# Reshaping a nanobody against a phage tail protein

The target, a phage tail protein from Enterobacteriaceae: MSYFYSPSRNAFYNSELKSDYYDALDAWPDDCIEVSDAVYQEFYLGYREGYKMVAGTDNQPSWEERPPLTHEEQVEQAEMMKQMRINEANNLINEKQWPSKLQLGRLNEMETTRFNAMLDYLELLENINVSDAPDIVWPLSPEV

The starting nanobody (VHH): EVQLVESGGGLVQAGGSLRLSCVASGIRVDRAFLAWYRQPPGNERDWVATITGDITYYADSVKGRFTVSRDNAKNTLYLQMNSLEPEDTATYYCWDAVAIIWGQGTLVTVSS

Predicted starting complex, target first:
Amino acid sequence: MSYFYSPSRNAFYNSELKSDYYDALDAWPDDCIEVSDAVYQEFYLGYREGYKMVAGTDNQPSWEERPPLTHEEQVEQAEMMKQMRINEANNLINEKQWPSKLQLGRLNEMETTRFNAMLDYLELLENINVSDAPDIVWPLSPEV
Amino acid sequence: EVQLVESGGGLVQAGGSLRLSCVASGIRVDRAFLAWYRQPPGNERDWVATITGDITYYADSVKGRFTVSRDNAKNTLYLQMNSLEPEDTATYYCWDAVAIIWGQGTLVTVSS
């Protein structure tokens, strides 16, 4: 199996699915080029903080440094990060059904500790003032 | 490790709307080939919609009612479902066609 990259789409494709999936949608770009596993590992599965992936002059993926954000953009980004972390925590709490288990007396000691830690984490998140961006210290989620 | 986590499912009345989310980790949604599938109770998984780059594709059964989109800052894929019908009842899955990874699914139930 081989990974492919389309410079025009700035996106990856997997040749294993070409006939069964991509071709059925007419979704395999004409400019797809085969890339090495190292390129897939670095650019599809990896990231570089402060950079975005773009098509390089050699038609391979490349890292381009992002322009500095204005303060207004930093605040907007911080608000999005705050909401994303809140949503992820609430989704985990609901997926684990901790509120229902507590109500029915089914929440064990380990789950109680984890639930309390997540509630403390949510409180820390809600108290973040995003106007302090970029000088925000994000609490670590207790669920790694 | 690539993970896809769906959320936003629930019970909704016919004619209603829901937005499903698929949060990705280990990949970036802006460079991925991502799709929504659904599995009605007792049936096979059916393709719903696909997004790659700025291009979207839809199954005929959902065209005009469902919209796939993404938010690159949140690394999240969305499925906005409007004008829901009981036939839309299914577990909805997010899928990465490059890494060949499925999410765990989120249940949507549309009552008449």

The site was rich in aromatic residues, with target F12 and Y13 on a strand and target Y21, Y22 and Y44 in helices. The nanobody's CDR1 and CDR3 loops shared this surface, while CDR2 reached target R9, Y13, Y21, L25 and A27.

Residues belong to the nanobody unless marked as the target's, and numbering is sequential along each chain. All structures and changes in binding described here were computed, not measured.

## Candidate 1: R31W, Y57H, W95S

Checked in silico, R31W with Y57H and W95S looked like a downgrade from the starting design, which remained the baseline. In CDR1, R31 had hydrogen-bonded to the backbone of target F12, F43 and G46. Y57 in CDR2 had rested against target L25 and A27, and W95 in CDR3 against target L17 and Y21. Serine probably left the latter patch uncovered, but the candidate could not be placed reliably, and no single change could be blamed.

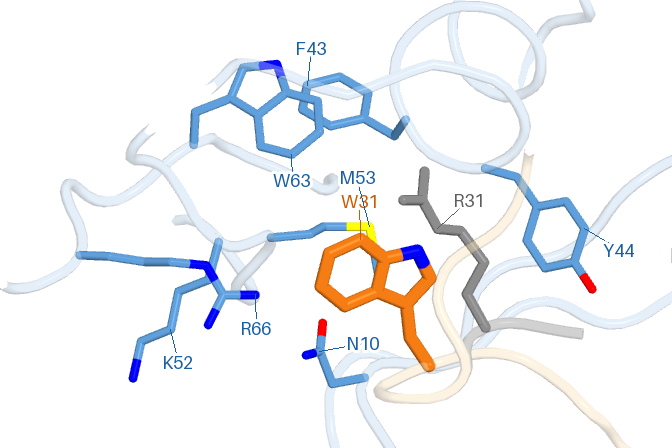
R31W is shown near target F43, Y44 and M53, with the old side chain gray, the new one orange and target residues blue. Only one of the repeated predictions is pictured each time, with dashes for its possible hydrogen bonds; the text counts only contacts that most of the models share.

## Candidate 2: Y57F, A97V

Y57F with A97V amounted to a large downgrade in predicted binding. Y57F removed only a hydroxyl. A97V added a branched side chain in CDR3, where alanine had nestled against target Y21 and Y22, its backbone hydrogen-bonded to the latter. Crowding there was plausible, although no dependable model of the complex emerged to show it.

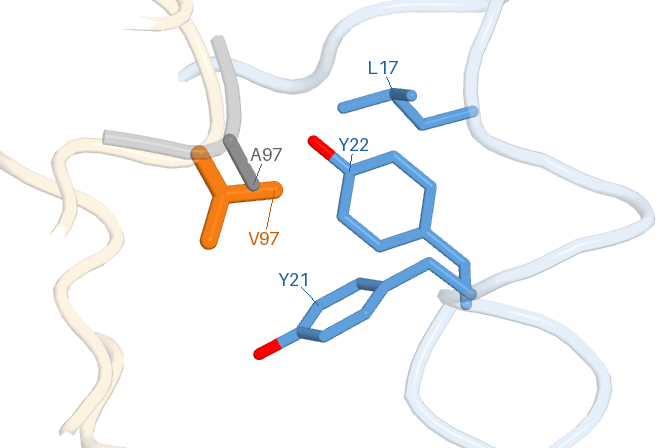
A97V is shown with target L17, Y21 and Y22.

## Candidate 3: D96F

The D96F candidate looked, by prediction, like a far worse binder than the baseline. D96 in CDR3 had formed a hydrogen bond with target Y44, which a phenylalanine side chain cannot reproduce. The new binding geometry was uncertain, but this isolated change suggested that the position needed a polar partner for the tyrosine, lacked room for a ring, or both.

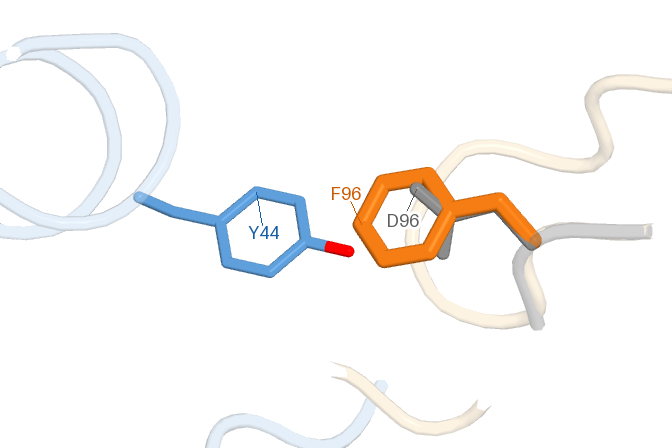
D96F is overlaid on the earlier design's pose beside target Y44.

## Candidate 4: A32I, D96Y

With A32I and D96Y, the nanobody seemed in the calculation to bind far less strongly than the baseline. A32 in CDR1 and D96 had both met target Y44, and enlarging them may have crowded it. The hydroxyl of the new tyrosine did not rescue this pair, for which no trustworthy arrangement was found.

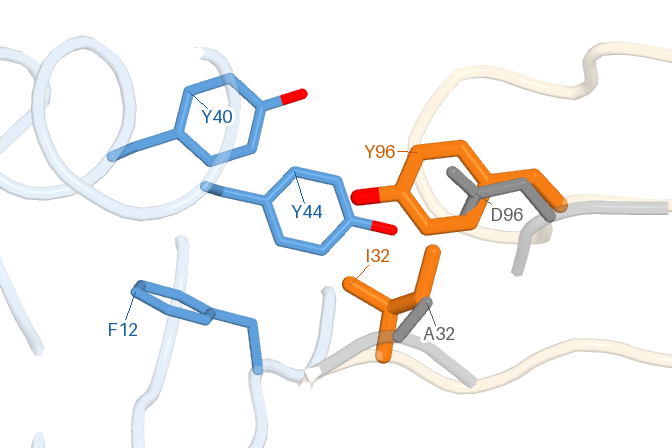
D96Y and A32I are overlaid on the earlier design's pose near target F12, Y40 and Y44.

## Candidate 5: R31N, T52H

Checked in silico, R31N with T52H looked like an upgrade. In CDR2, T52 had hydrogen-bonded to target Y13, whereas histidine lay against target A11 and Y13, its ring offering a broader surface.

N31 only grazed target F43, Y44 and M53, giving up arginine's hydrogen bonds. However, nearby R28 took over those to the backbone of target F43 and G46, which may have offset the loss. The changes were not tested separately, and both entered the baseline.

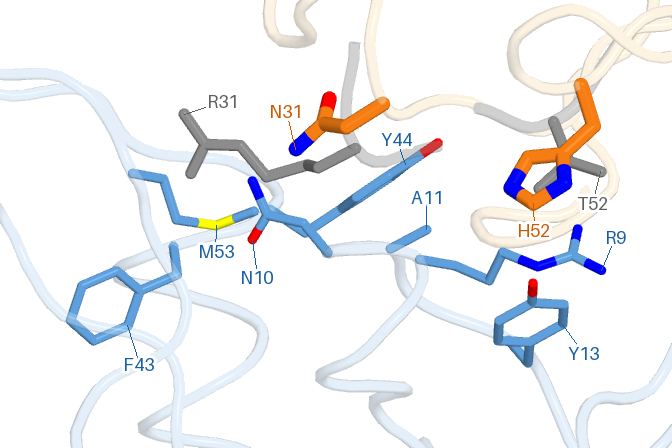
R31N and T52H are shown with target A11, Y13, F43, Y44 and M53.

## Candidate 6: H52D, A97V, V98I

Together, H52D, A97V and V98I were a large downgrade in predicted binding. Aspartate replaced the ring beside target Y13 with a negative charge. V98 in CDR3 had been surrounded by target Y3, F12, Y13, Y40 and Y44, perhaps leaving no room for isoleucine. A97V again came under suspicion, but without a reliable structure the cause stayed open.

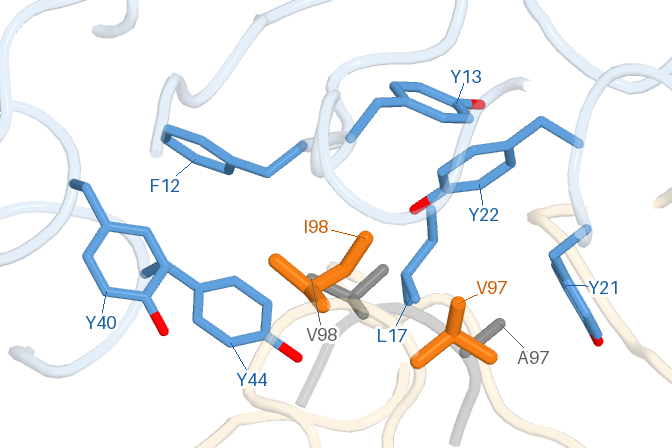
V98I and A97V are shown among target F12, Y13, Y21, Y22, Y40 and Y44.

## Candidate 7: A35F, A97E, I100V

The candidate carrying A35F, A97E and I100V looked like a far worse binder than the baseline when modelled. A35 had lightly touched target Y21, A97 had sat against that same ring, and I100 had covered target N14 and L17. Added bulk and charge around target Y21 may have been costly, though the nanobody's position was too uncertain to tell.

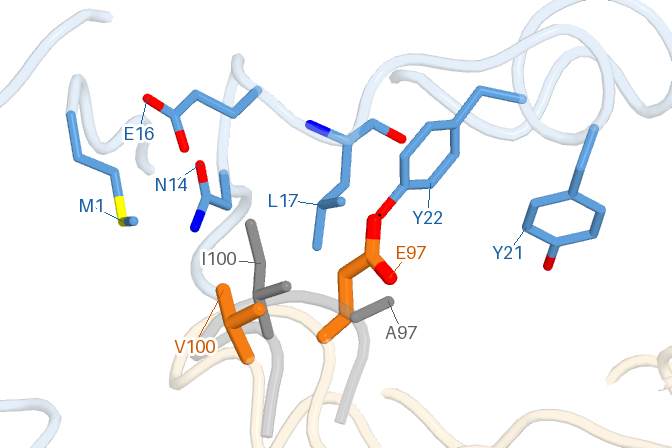
A97E and I100V are shown with target N14, L17, Y21 and Y22.

## Candidate 8: F33M

The F33M candidate was predicted to bind about as strongly as the baseline and was not kept. In CDR1, F33 had contacted target Y13, Y21, Y22 and A27. Methionine retained only target Y21 and Y22, while A32 gained contact with target Y44 and V23 lost contact with target N87. A flexible hydrophobic chain apparently could stand in for the ring.

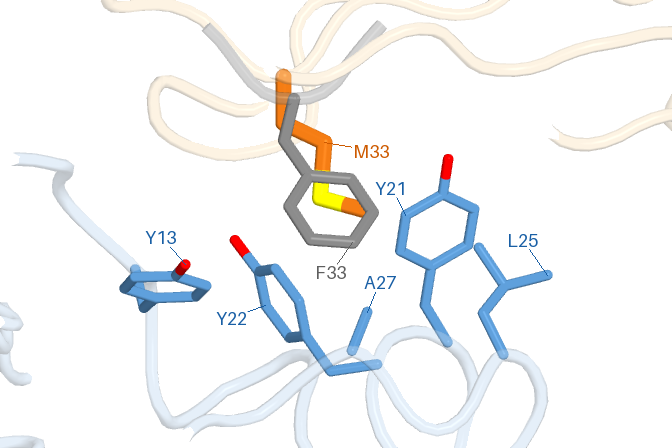
F33M is shown with target Y13, Y21, Y22, L25 and A27.

## Candidate 9: A99Q

Checked in silico, A99Q looked like a severe downgrade. A99 in CDR3 had only brushed target Y40 and Y44, so its contacts did not explain the loss, and the new complex could not be modelled with confidence. Glutamine may have been too long for the space or disturbed the loop.

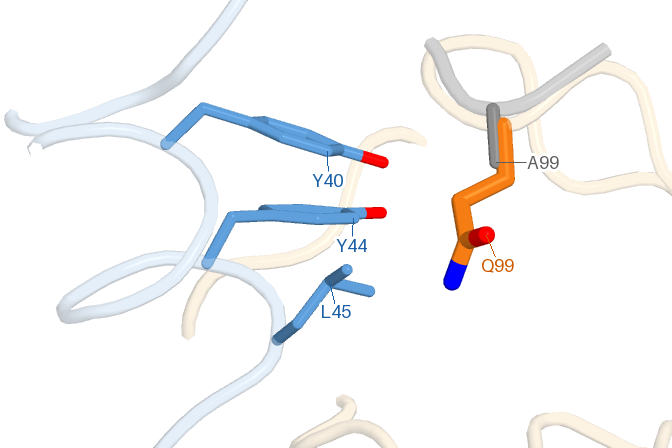
A99Q is shown with target Y40, Y44 and L45.

## Candidate 10: N31T, T50V

N31T with T50V amounted to a downgrade in predicted binding. Position 31 made only faint contact before and after. T50 in CDR2 had hydrogen-bonded to target Y21 and leaned on target L25, but valine scarcely reached either. Since valine resembles threonine in shape but lacks its hydroxyl, the lost bond was the likelier cause.

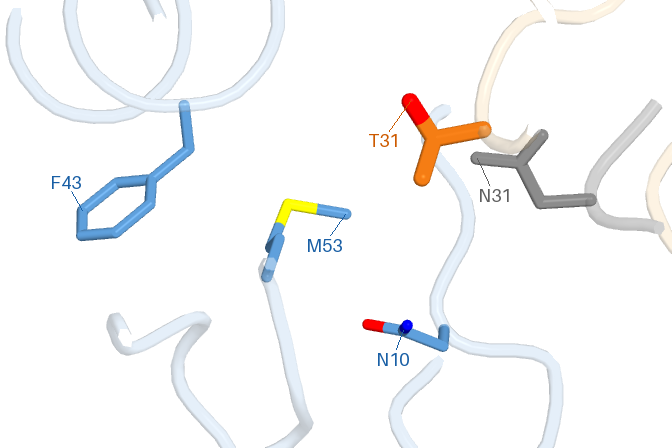
N31T is shown with target N10, F43 and M53.

## Candidate 11: I27G, F33W, Y57I

The candidate with I27G, F33W and Y57I looked, by prediction, like a far worse binder than the baseline. W33 and I57 kept their predecessors' partners. Glycine, however, gave up most of I27's contact with target Y44, and neighboring R28 lost its bond to target F43. A looser CDR1 could have outweighed the new contact between I100 and target E16.

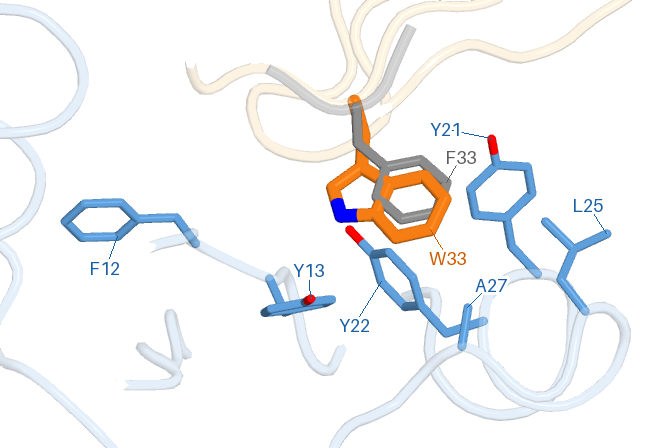
F33W is shown with target Y13, Y21, Y22 and A27.

## Candidate 12: A32S, A97P, A99S

With A32S, A97P and A99S, the nanobody seemed in the calculation to bind more strongly than the baseline. Where A32 had skimmed target Y44, serine settled against it and formed a hydrogen bond. P97 lost alanine's backbone bond to target Y22 but lay against both target Y21 and Y22. Proline often suits aromatic faces and may also have stiffened CDR3. S99 remained peripheral, near target Y40.

Elsewhere, H52 traded contact with target A11 for target R9 and gained a hydrogen bond to target Y13. All three changes were carried forward, their individual contributions unknown.

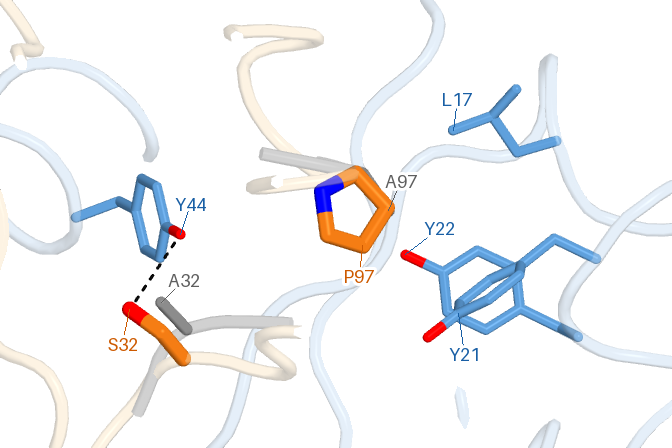
A97P and A32S are shown with target L17, Y21, Y22 and Y44.

## Candidate 13: F33M

Checked in silico on this baseline, F33M looked like an upgrade and was kept. Methionine preserved phenylalanine's contacts with target Y21, Y22 and A27, added target Y13, and made a backbone hydrogen bond to target Y21. N31 also gained a bond to the backbone of target N10, and H52 reached target A27. The same change had been neutral in candidate 8, suggesting that its value depended on the residues introduced since.

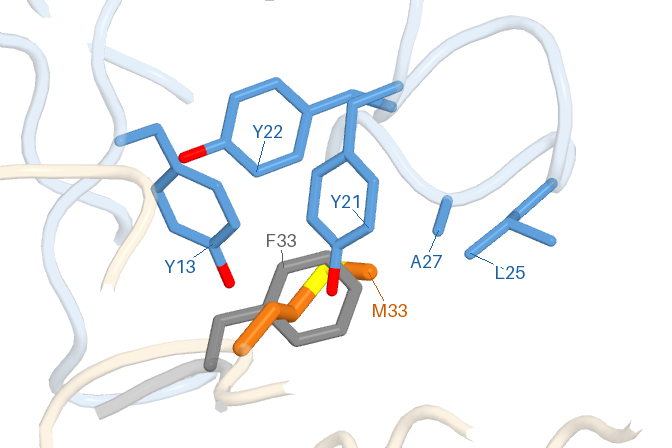
F33M is shown among target Y13, Y21, Y22, L25 and A27.

## Candidate 14: N31R, S32A, M33F

N31R, S32A and M33F, which restored the starting CDR1, were a downgrade in predicted binding. R31 bonded to the backbone of target F43, but the bond to target N10 disappeared, as did R28's bonds to target F43 and G46. A32 lacked serine's bond to target Y44. F33 kept the backbone bond to target Y21 but lost target Y13 and Y22. New framework contacts with target M84 and E88 apparently did not compensate.

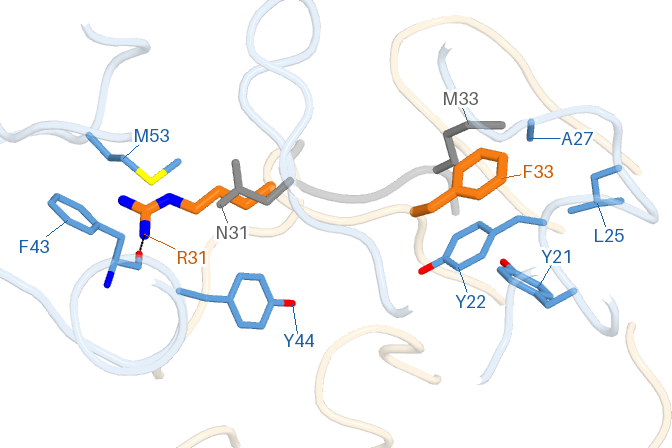
N31R and M33F are shown with target Y21, Y22, A27, F43, Y44 and M53.

## Candidate 15: R28M

The R28M candidate looked like neither a better nor a worse binder when modelled, so the baseline kept R28. Methionine found no lasting contact, and the bonds from R28 to target F43 and G46, and from N31 to target N10, were lost. These bonds evidently added little overall, perhaps because water could satisfy the same polar groups.

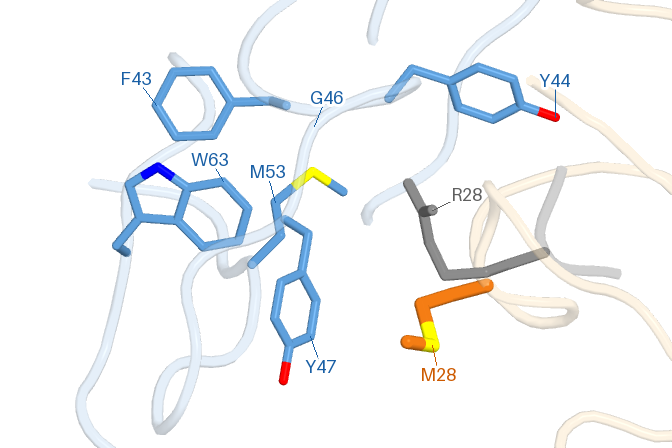
R28M is shown with target F43, Y44, G46 and Y47.

## The resulting design

Candidate 13 was the best overall, with predicted binding far better than at the start. It carried R31N, A32S, F33M, T52H, A97P and A99S, and its interface was modelled with confidence.

Its sequence: EVQLVESGGGLVQAGGSLRLSCVASGIRVDNSMLAWYRQPPGNERDWVATIHGDITYYADSVKGRFTVSRDNAKNTLYLQMNSLEPEDTATYYCWDPVSIIWGQGTLVTVSS

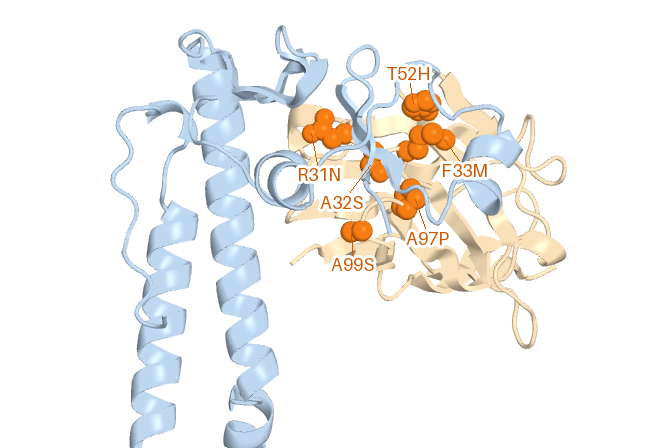
The final complex is shown with the target pale blue, the nanobody pale orange and the changed side chains as orange spheres.

## What this target wants

The predictions favored compact side chains fitted around the target's tyrosines. Small polar residues supplied hydrogen bonds, S32 and D96 to target Y44 and T50 to target Y21, while H52 offered target Y13 both a ring and a polar partner. M33 and P97 gave target Y21 and Y22 nonpolar surfaces, and V98 sat within an aromatic cluster. I27, W47, Y57, W95 and I100 completed the hydrophobic contact.

The clearest changes to avoid were phenylalanine at 96 and glutamine at 99, each tested alone. Combined changes argued more tentatively against valine or glutamate at 97, bulk at 32, glycine at 27 and removal of the hydroxyl at 50. Position 28 tolerated losing its hydrogen bonds, and methionine at 33 was favored only in the company of S32, P97 and S99.